# Side-chain swaps in a nanobody against an MGMT family protein

The nanobody covers two helical stretches and neighbouring loops of an MGMT family protein from Acidobacteriota, a surface mixing nonpolar side chains with charged ones. Nothing here is measured in a lab: structures and outcomes alike come from computer prediction.

Target, possibly a single domain: MAQLRRRLPLPGSRLRTARAGVTRQAADPDSFRDAVLAVVADIPKGQLTTYGQVALLAGYPGRARQVGWVLSGLPAGTRLPWHRVVNAQGYIPSKGREISALEQIRRLRAEKIEVDDKGNLARLGAQLWRP

Starting nanobody: DVQLQESGGGLVQAGGSLRLSCAASGSISSFLLVGWWRQAPGKEREFVARITSGGNTALADSVKGRFTISIDSAENTLALQMNRLKPEDTAVYYCFAIRRRLYWGQGTQVTVSS

Co-folded model of the target and the binder:
Amino acid sequence: MAQLRRRLPLPGSRLRTARAGVTRQAADPDSFRDAVLAVVADIPKGQLTTYGQVALLAGYPGRARQVGWVLSGLPAGTRLPWHRVVNAQGYIPSKGREISALEQIRRLRAEKIEVDDKGNLARLGAQLWRP
Amino acid sequence: DVQLQESGGGLVQAGGSLRLSCAASGSISSFLLVGWWRQAPGKEREFVARITSGGNTALADSVKGRFTISIDSAENTLALQMNRLKPEDTAVYYCFAIRRRLYWGQGTQVTVSS
């Protein structure tokens, strides 16, 4: 009885990375990453969403952590508005990601989103995206 | 451009059934996923169900065991079979799809009377 099914399925789906991630040879049968990127691309300038809402809109309820993994893996020059995705607690953590946290804050401020120097989002509720 | 059009909404008594359909202007198999959201009066839109191009389904806990999502590839339609309907299921139901962007239908009203 086979280890043939030992690919790493995503939590709550039949896929983990890779079909891993991306057994992407012919057609991509499960494209969590691509769905997340499509949702993030749709977030309007000046508006915010949460990792949990991205997961929900991408069709994978409960996958907020995995959304975070997708976004953390984007290349530094990406034009995707990853900076508009924040945690539900309303702050931007900096520990272990100091350069990307500063960049996120800079991008949000350029869109007139109030963020203090500690990364707190004082007006998160007023700026939540309602797609 | 993608267009989604829902049909099958209406008024039904509690305990009854309805079947919603969604027609897509392009091949429905070209989407990463297609599904349904709903919005009750005065509430935010909430996820109902989706089916991926590979056939995997996910349903909200509030509808598991009562709703079934499916694709009819020959008719190029998405369906939502809704059984054992409750007044709490009253909402506008929206077809949605993902390819490189999000696409939404215009919505169809479902009203469940007690």

Numbering runs sequentially along each chain, without an antibody scheme. Each variant is compared with the baseline, the best design so far, initially the starting nanobody.

1. What is the predicted binding consequence of L33T? Essentially none. In the binder's CDR1, Leu33 only grazes target Ala58, Gly59 and Tyr60. Smaller, polar threonine still brushes Ala58, so there seems little to lose.

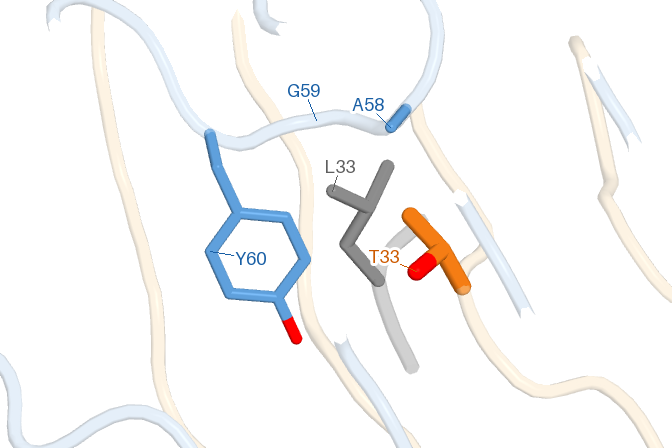
L33T beside target Ala58, Gly59 and Tyr60, with the old side chain gray, the new one orange and target residues blue. The close-ups each come from a single predicted structure, whose polar contacts are dashed; the text follows the consensus of the predictions, so the two can differ.

2. Is predicted binding preserved, improved or reduced following F31L + L33V? Preserved. Neither phenylalanine nor leucine at CDR1 position 31 steadily touches the target, and Val33 skims target Ala35, Ala58 and Tyr60. The binder shifts and its Leu32 leaves Ala35, apparently at little cost.

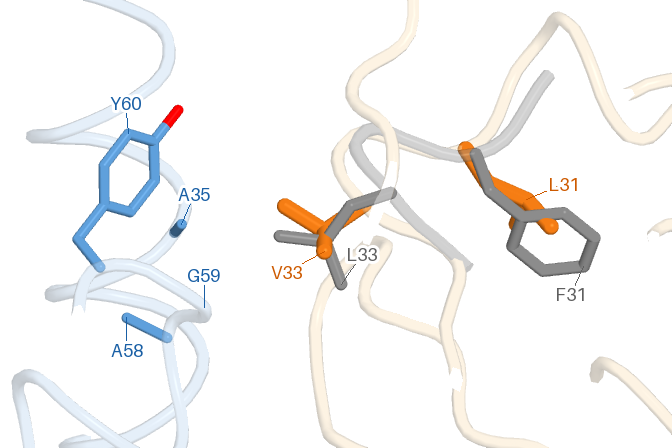
F31L + L33V with target Ala35, Ala58, Gly59 and Tyr60.

3. What happens when the binder carries L32A + R101V? Predicted binding deteriorates sharply, and no reliable pose emerges. The binder's Leu32 rests against helical target residues Asp34 and Ala35, while its CDR3 Arg101 forms a salt bridge with target Asp42. Lost bulk, lost charge or both could be responsible.

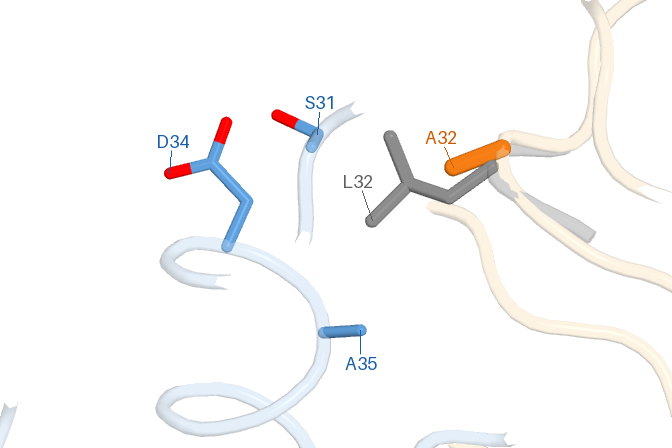
L32A, laid onto the baseline pose, with target Ser31, Asp34 and Ala35.

4. If we introduce R99P + L102N, should we expect improvement? No, expect a steep decline, with placement uncertain. In the baseline's CDR3, Arg99 grazes target Ala38 and Leu102 lies against target Asp42 and Trp129. Proline may distort the loop, and polar asparagine may suit the tryptophan poorly.

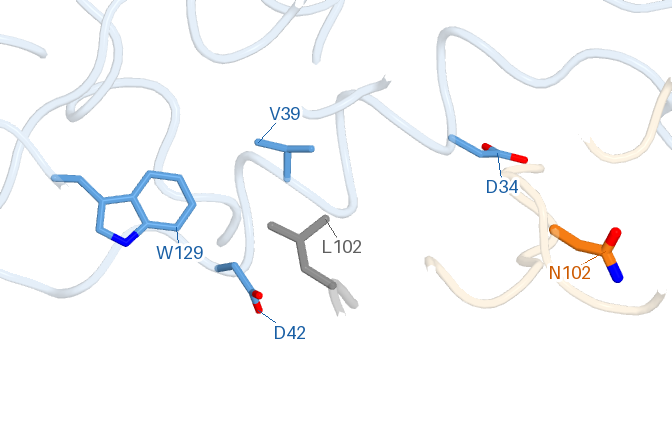
L102N, laid onto the baseline pose, with target Val39, Asp42 and Trp129.

5. What is L33W + I98L likely to do to binding? Likely diminish it greatly. Binder Trp33 gains contact with target Ser31, Ala35, Ala58 and Tyr60, hydrogen-bonding to the Ala58 backbone. CDR3 residue 98 keeps target Ala35 but trades Ala58 for Ala38 and Val39. The shifted binder loses its Leu32 contact with Ala35 and its Phe47 contact with target Leu56, so added contacts need not mean a better fit.

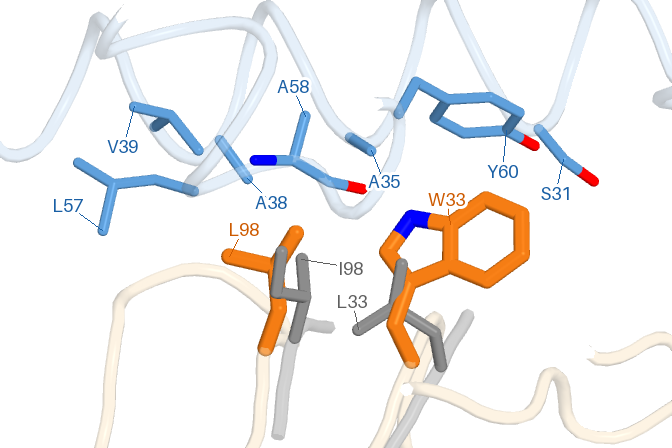
L33W + I98L with target Ser31, Ala35, Ala38, Val39, Ala58 and Tyr60.

6. What's the predicted binding outcome of L32H? A large reduction. Histidine keeps target Asp34 but loses Ala35, and the binder moves, breaking the salt bridge from its framework Glu44 to target Arg130. A polar ring seems a poor substitute for leucine against this helix.

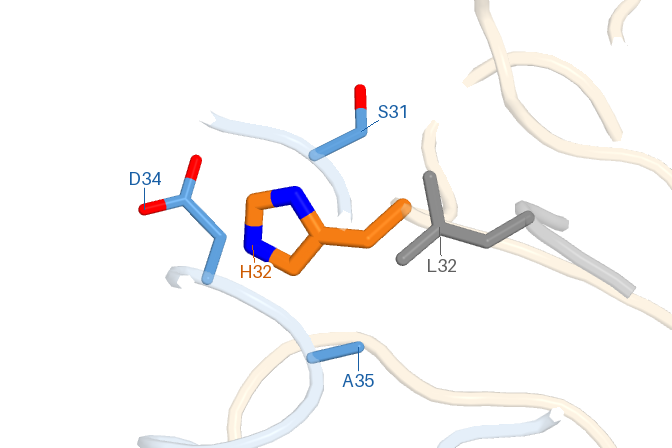
L32H with target Ser31, Asp34 and Ala35.

7. What does I98L alone mean for predicted binding? A severe drop, with no dependable pose. The binder's Ile98 sits against target Ala35 and Ala58. Leucine is equally greasy but branches farther from the backbone, so shape probably matters. This swap could also account for variant 5's decline.

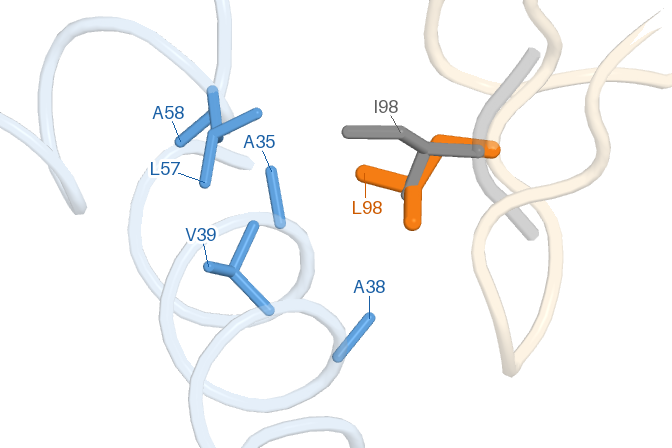
I98L, laid onto the baseline pose, with target Ala35 and Ala58.

8. Does L32S + T52D preserve, improve or reduce predicted binding? It reduces it. Binder Ser32 only brushes target Ser31 and Asp34. In CDR2, Asp52 hydrogen-bonds to target Tyr60, which threonine grazed, but approaches the like-charged target Asp28. The shifted binder gains contacts elsewhere yet loses its Arg101 salt bridge. Poorer packing and repulsion may both contribute.

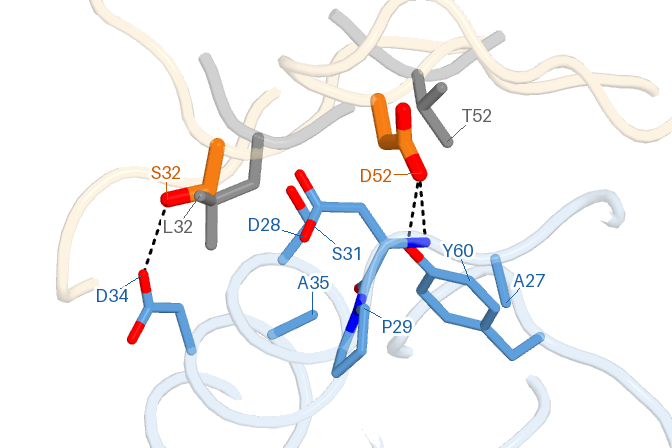
L32S + T52D with target Asp28, Ser31, Asp34 and Tyr60.

9. How does binding respond to G54R? It probably stays level. CDR2's Gly54 has no steady partner, whereas arginine, in a shifted pose, forms a salt bridge with target Asp28. Exposure to water may leave that pairing worth little.

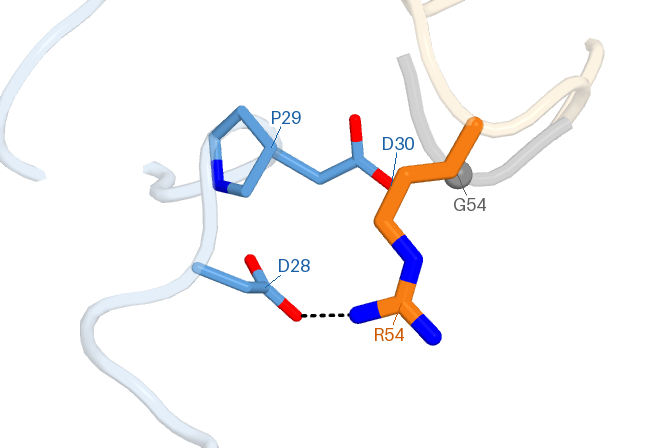
G54R with target Asp28, Pro29 and Asp30.

10. Should we expect L32G + L102F to help? No, expect a major decline. The binder adopts a different pose, with its Gly32 off target Asp34 and Ala35 and just touching Ala38. Its Phe102 keeps target Trp129 and gains Leu57, Arg130 and Pro131, but leaves Asp42. Either swap could drive the rearrangement.

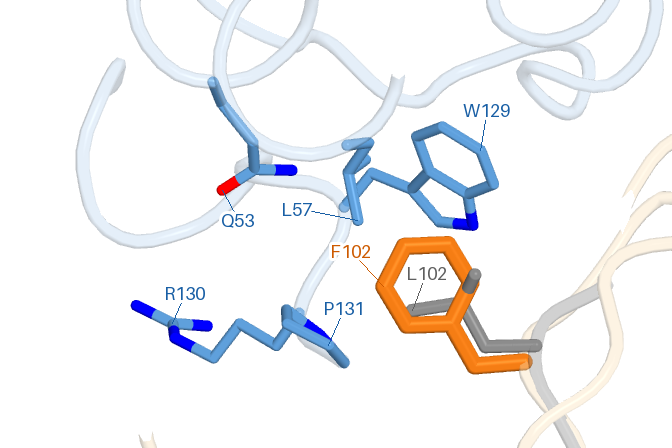
L102F, with the old binder laid onto the new pose, near target Leu57, Trp129, Arg130 and Pro131.

11. What is the likely effect of L33F + L102Y on binding? A sharp fall, leaving no trustworthy pose. Rings replace two binder leucines, one skimming target Ala58 to Tyr60, the other against target Asp42 and Trp129. Crowding at either site is plausible.

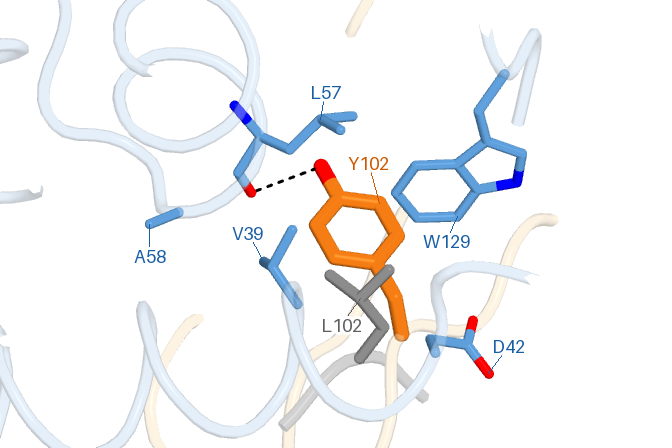
L102Y with target Val39, Asp42 and Trp129.

12. What outcome is predicted for N56D? An improvement, making this the new baseline. The pose shifts, but neither side chain at this CDR2 position steadily touches the target, so contacts don't explain the gain. The negative charge might suit the target's arginine-rich N-terminal stretch.

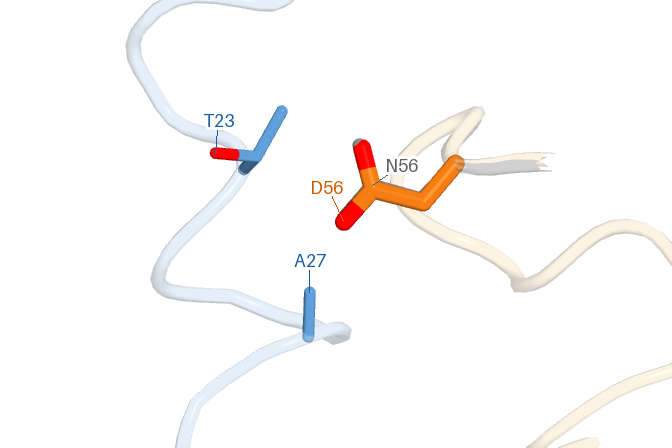
N56D, with the old binder laid onto the new pose, near target Thr23 and Ala27.

13. What is the computed consequence of R50L + F96Y? Much weaker binding. In CDR2, Arg50 hydrogen-bonds to the backbone of target Gly59; leucine keeps the packing but cannot make that bond. In CDR3, Phe96 lies against target Leu57, which the more polar tyrosine only grazes. The shifted binder also loses contacts with target Val39 and Pro61. Either swap may be responsible.

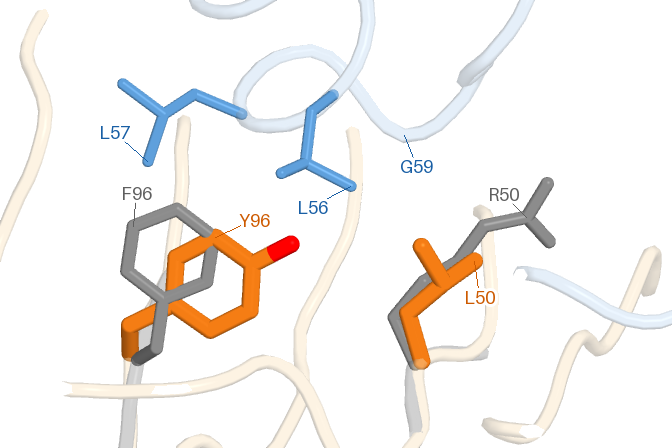
R50L + F96Y, with the old binder laid onto the new pose, near target Leu56, Leu57 and Gly59.

14. Is predicted binding kept, raised or lowered by S53R + G54A? Kept. CDR2 position 53 has no steady partner before or after, and position 54 loses only a faint touch on target Thr23. A shift lets the binder's Leu102 backbone hydrogen-bond to target Asp42, without evident benefit.

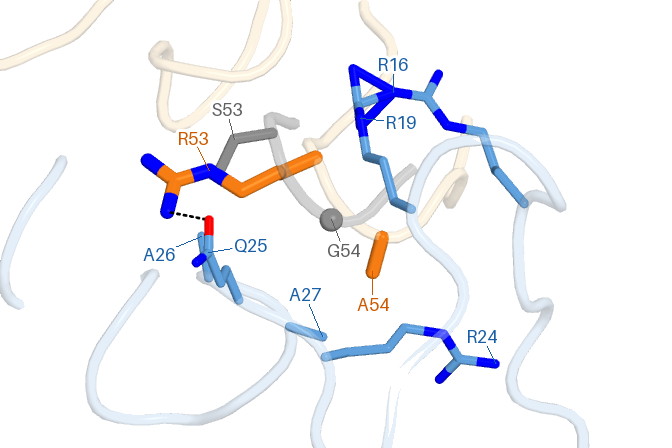
S53R + G54A with target Arg24, Gln25, Ala26 and Ala27.

15. What happens with R50W + D56A? Predicted binding deteriorates badly, and the pose is unresolved. Bulky tryptophan replaces the binder arginine that bonds to target Gly59, while alanine removes the recently acquired aspartate, which has no steady contact. Both could hurt.

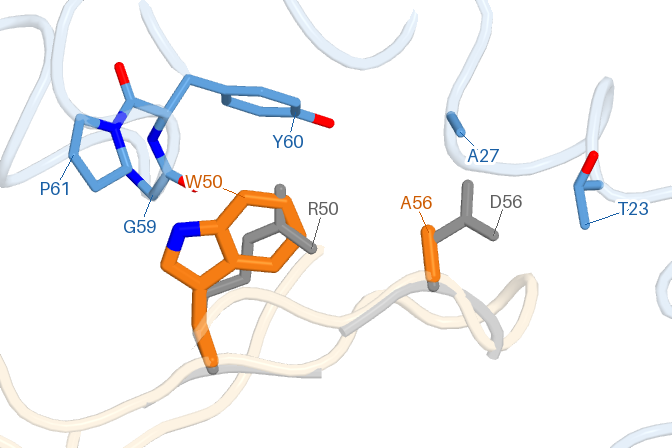
R50W + D56A, laid onto the baseline pose, with target Thr23, Ala27, Gly59, Tyr60 and Pro61.

16. Would we expect L33Y + R50K to improve the binder? No, expect a decline. Binder Lys50 retains the Gly59 hydrogen bond, and Tyr33 presses on target Ala58 and Gly59 while bonding to the Leu57 backbone. However, the binder shifts, its Ile98 trading Ala58 for target Ala38 and its Phe47 leaving target Pro61. The ring may displace useful packing, or lysine may imitate arginine imperfectly.

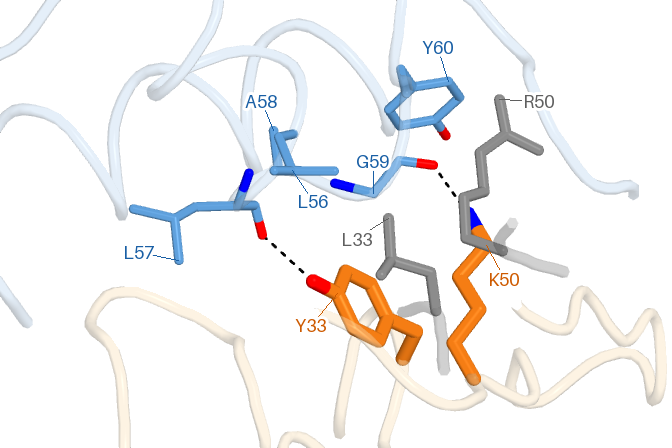
L33Y + R50K with target Leu57, Ala58 and Gly59.

17. What is L33E + R50H likely to do? Likely weaken binding greatly, with no convincing pose. Glutamate brings charge where binder Leu33 grazes target Ala58 and Gly59, and histidine may be too short to reproduce Arg50's hydrogen bond.

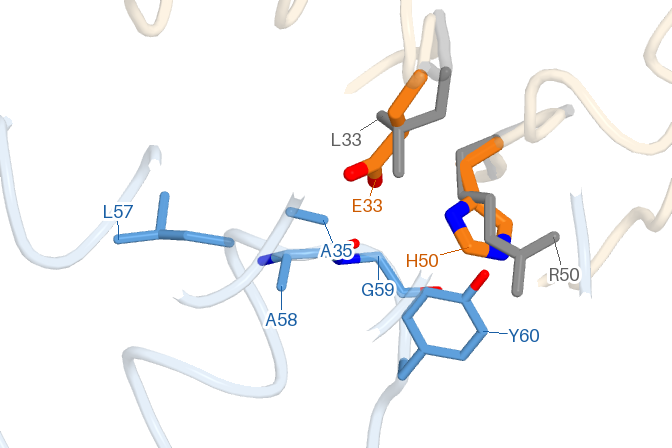
L33E + R50H, laid onto the baseline pose, with target Ala58, Gly59 and Tyr60.

18. What's the predicted outcome of A58L + R100K? An improvement, and both swaps are kept. The binder's own Ala58, in CDR2, only brushes target Gly59; leucine reaches target Pro61, which binder Phe47 gives up. The shift also brings binder Asp56 against target Gln25. CDR3's Lys100 grazes target Ala38 as arginine did. Leucine's nonpolar packing is the likelier cause, though neither swap is tested alone.

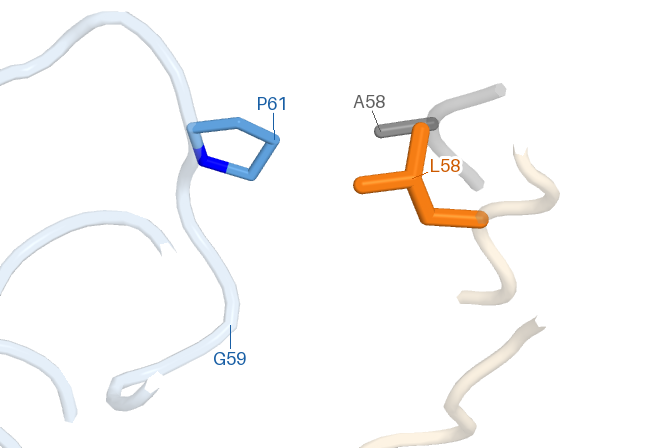
A58L with target Gly59 and Pro61.

The best design overall carries N56D + A58L + R100K. It has a confidently modelled interface and is predicted to bind far better than the start.

Final nanobody: DVQLQESGGGLVQAGGSLRLSCAASGSISSFLLVGWWRQAPGKEREFVARITSGGDTLLADSVKGRFTISIDSAENTLALQMNRLKPEDTAVYYCFAIRKRLYWGQGTQVTVSS

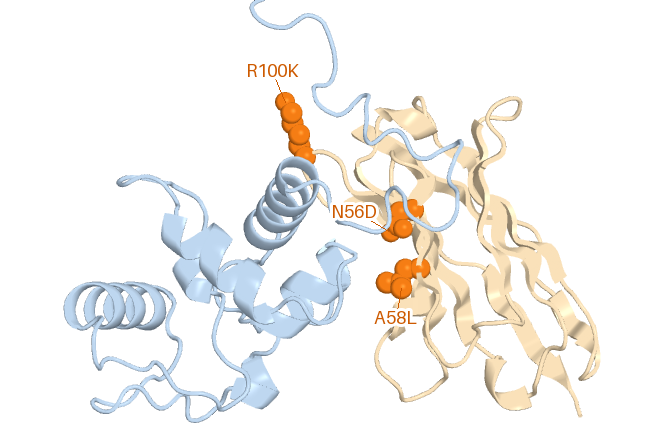
The final complex, with the target pale blue, the binder pale orange and side chains that differ from the start as orange spheres.

For this target, the predictions favor closely fitted nonpolar side chains, most clearly binder Leu32 against target Asp34 and Ala35, and binder Ile98 against Ala35. They also favor keeping binder Leu102 against target Val39, Asp42 and Trp129, and binder Arg50 bonded to the Gly59 backbone, although both are only ever changed alongside other swaps. In CDR2, they favor aspartate at 56, finally against target Arg24 and Gln25, and probably leucine at 58, against target Pro61.

Binder Trp37, Phe47 and Phe96 cover the target's Leu56 and Leu57 patch, while binder Trp104 meets target Pro131 and binder Glu44 pairs with target Arg130; none is tested individually. Binder positions 31, 53 and 54 tolerate the swaps tried, and 33 accepts threonine or valine.

The predictions argue against histidine at binder position 32 and leucine at 98. With less certainty, they discourage shrinking 32, placing rings or glutamate at 33, and replacing 50 or 102.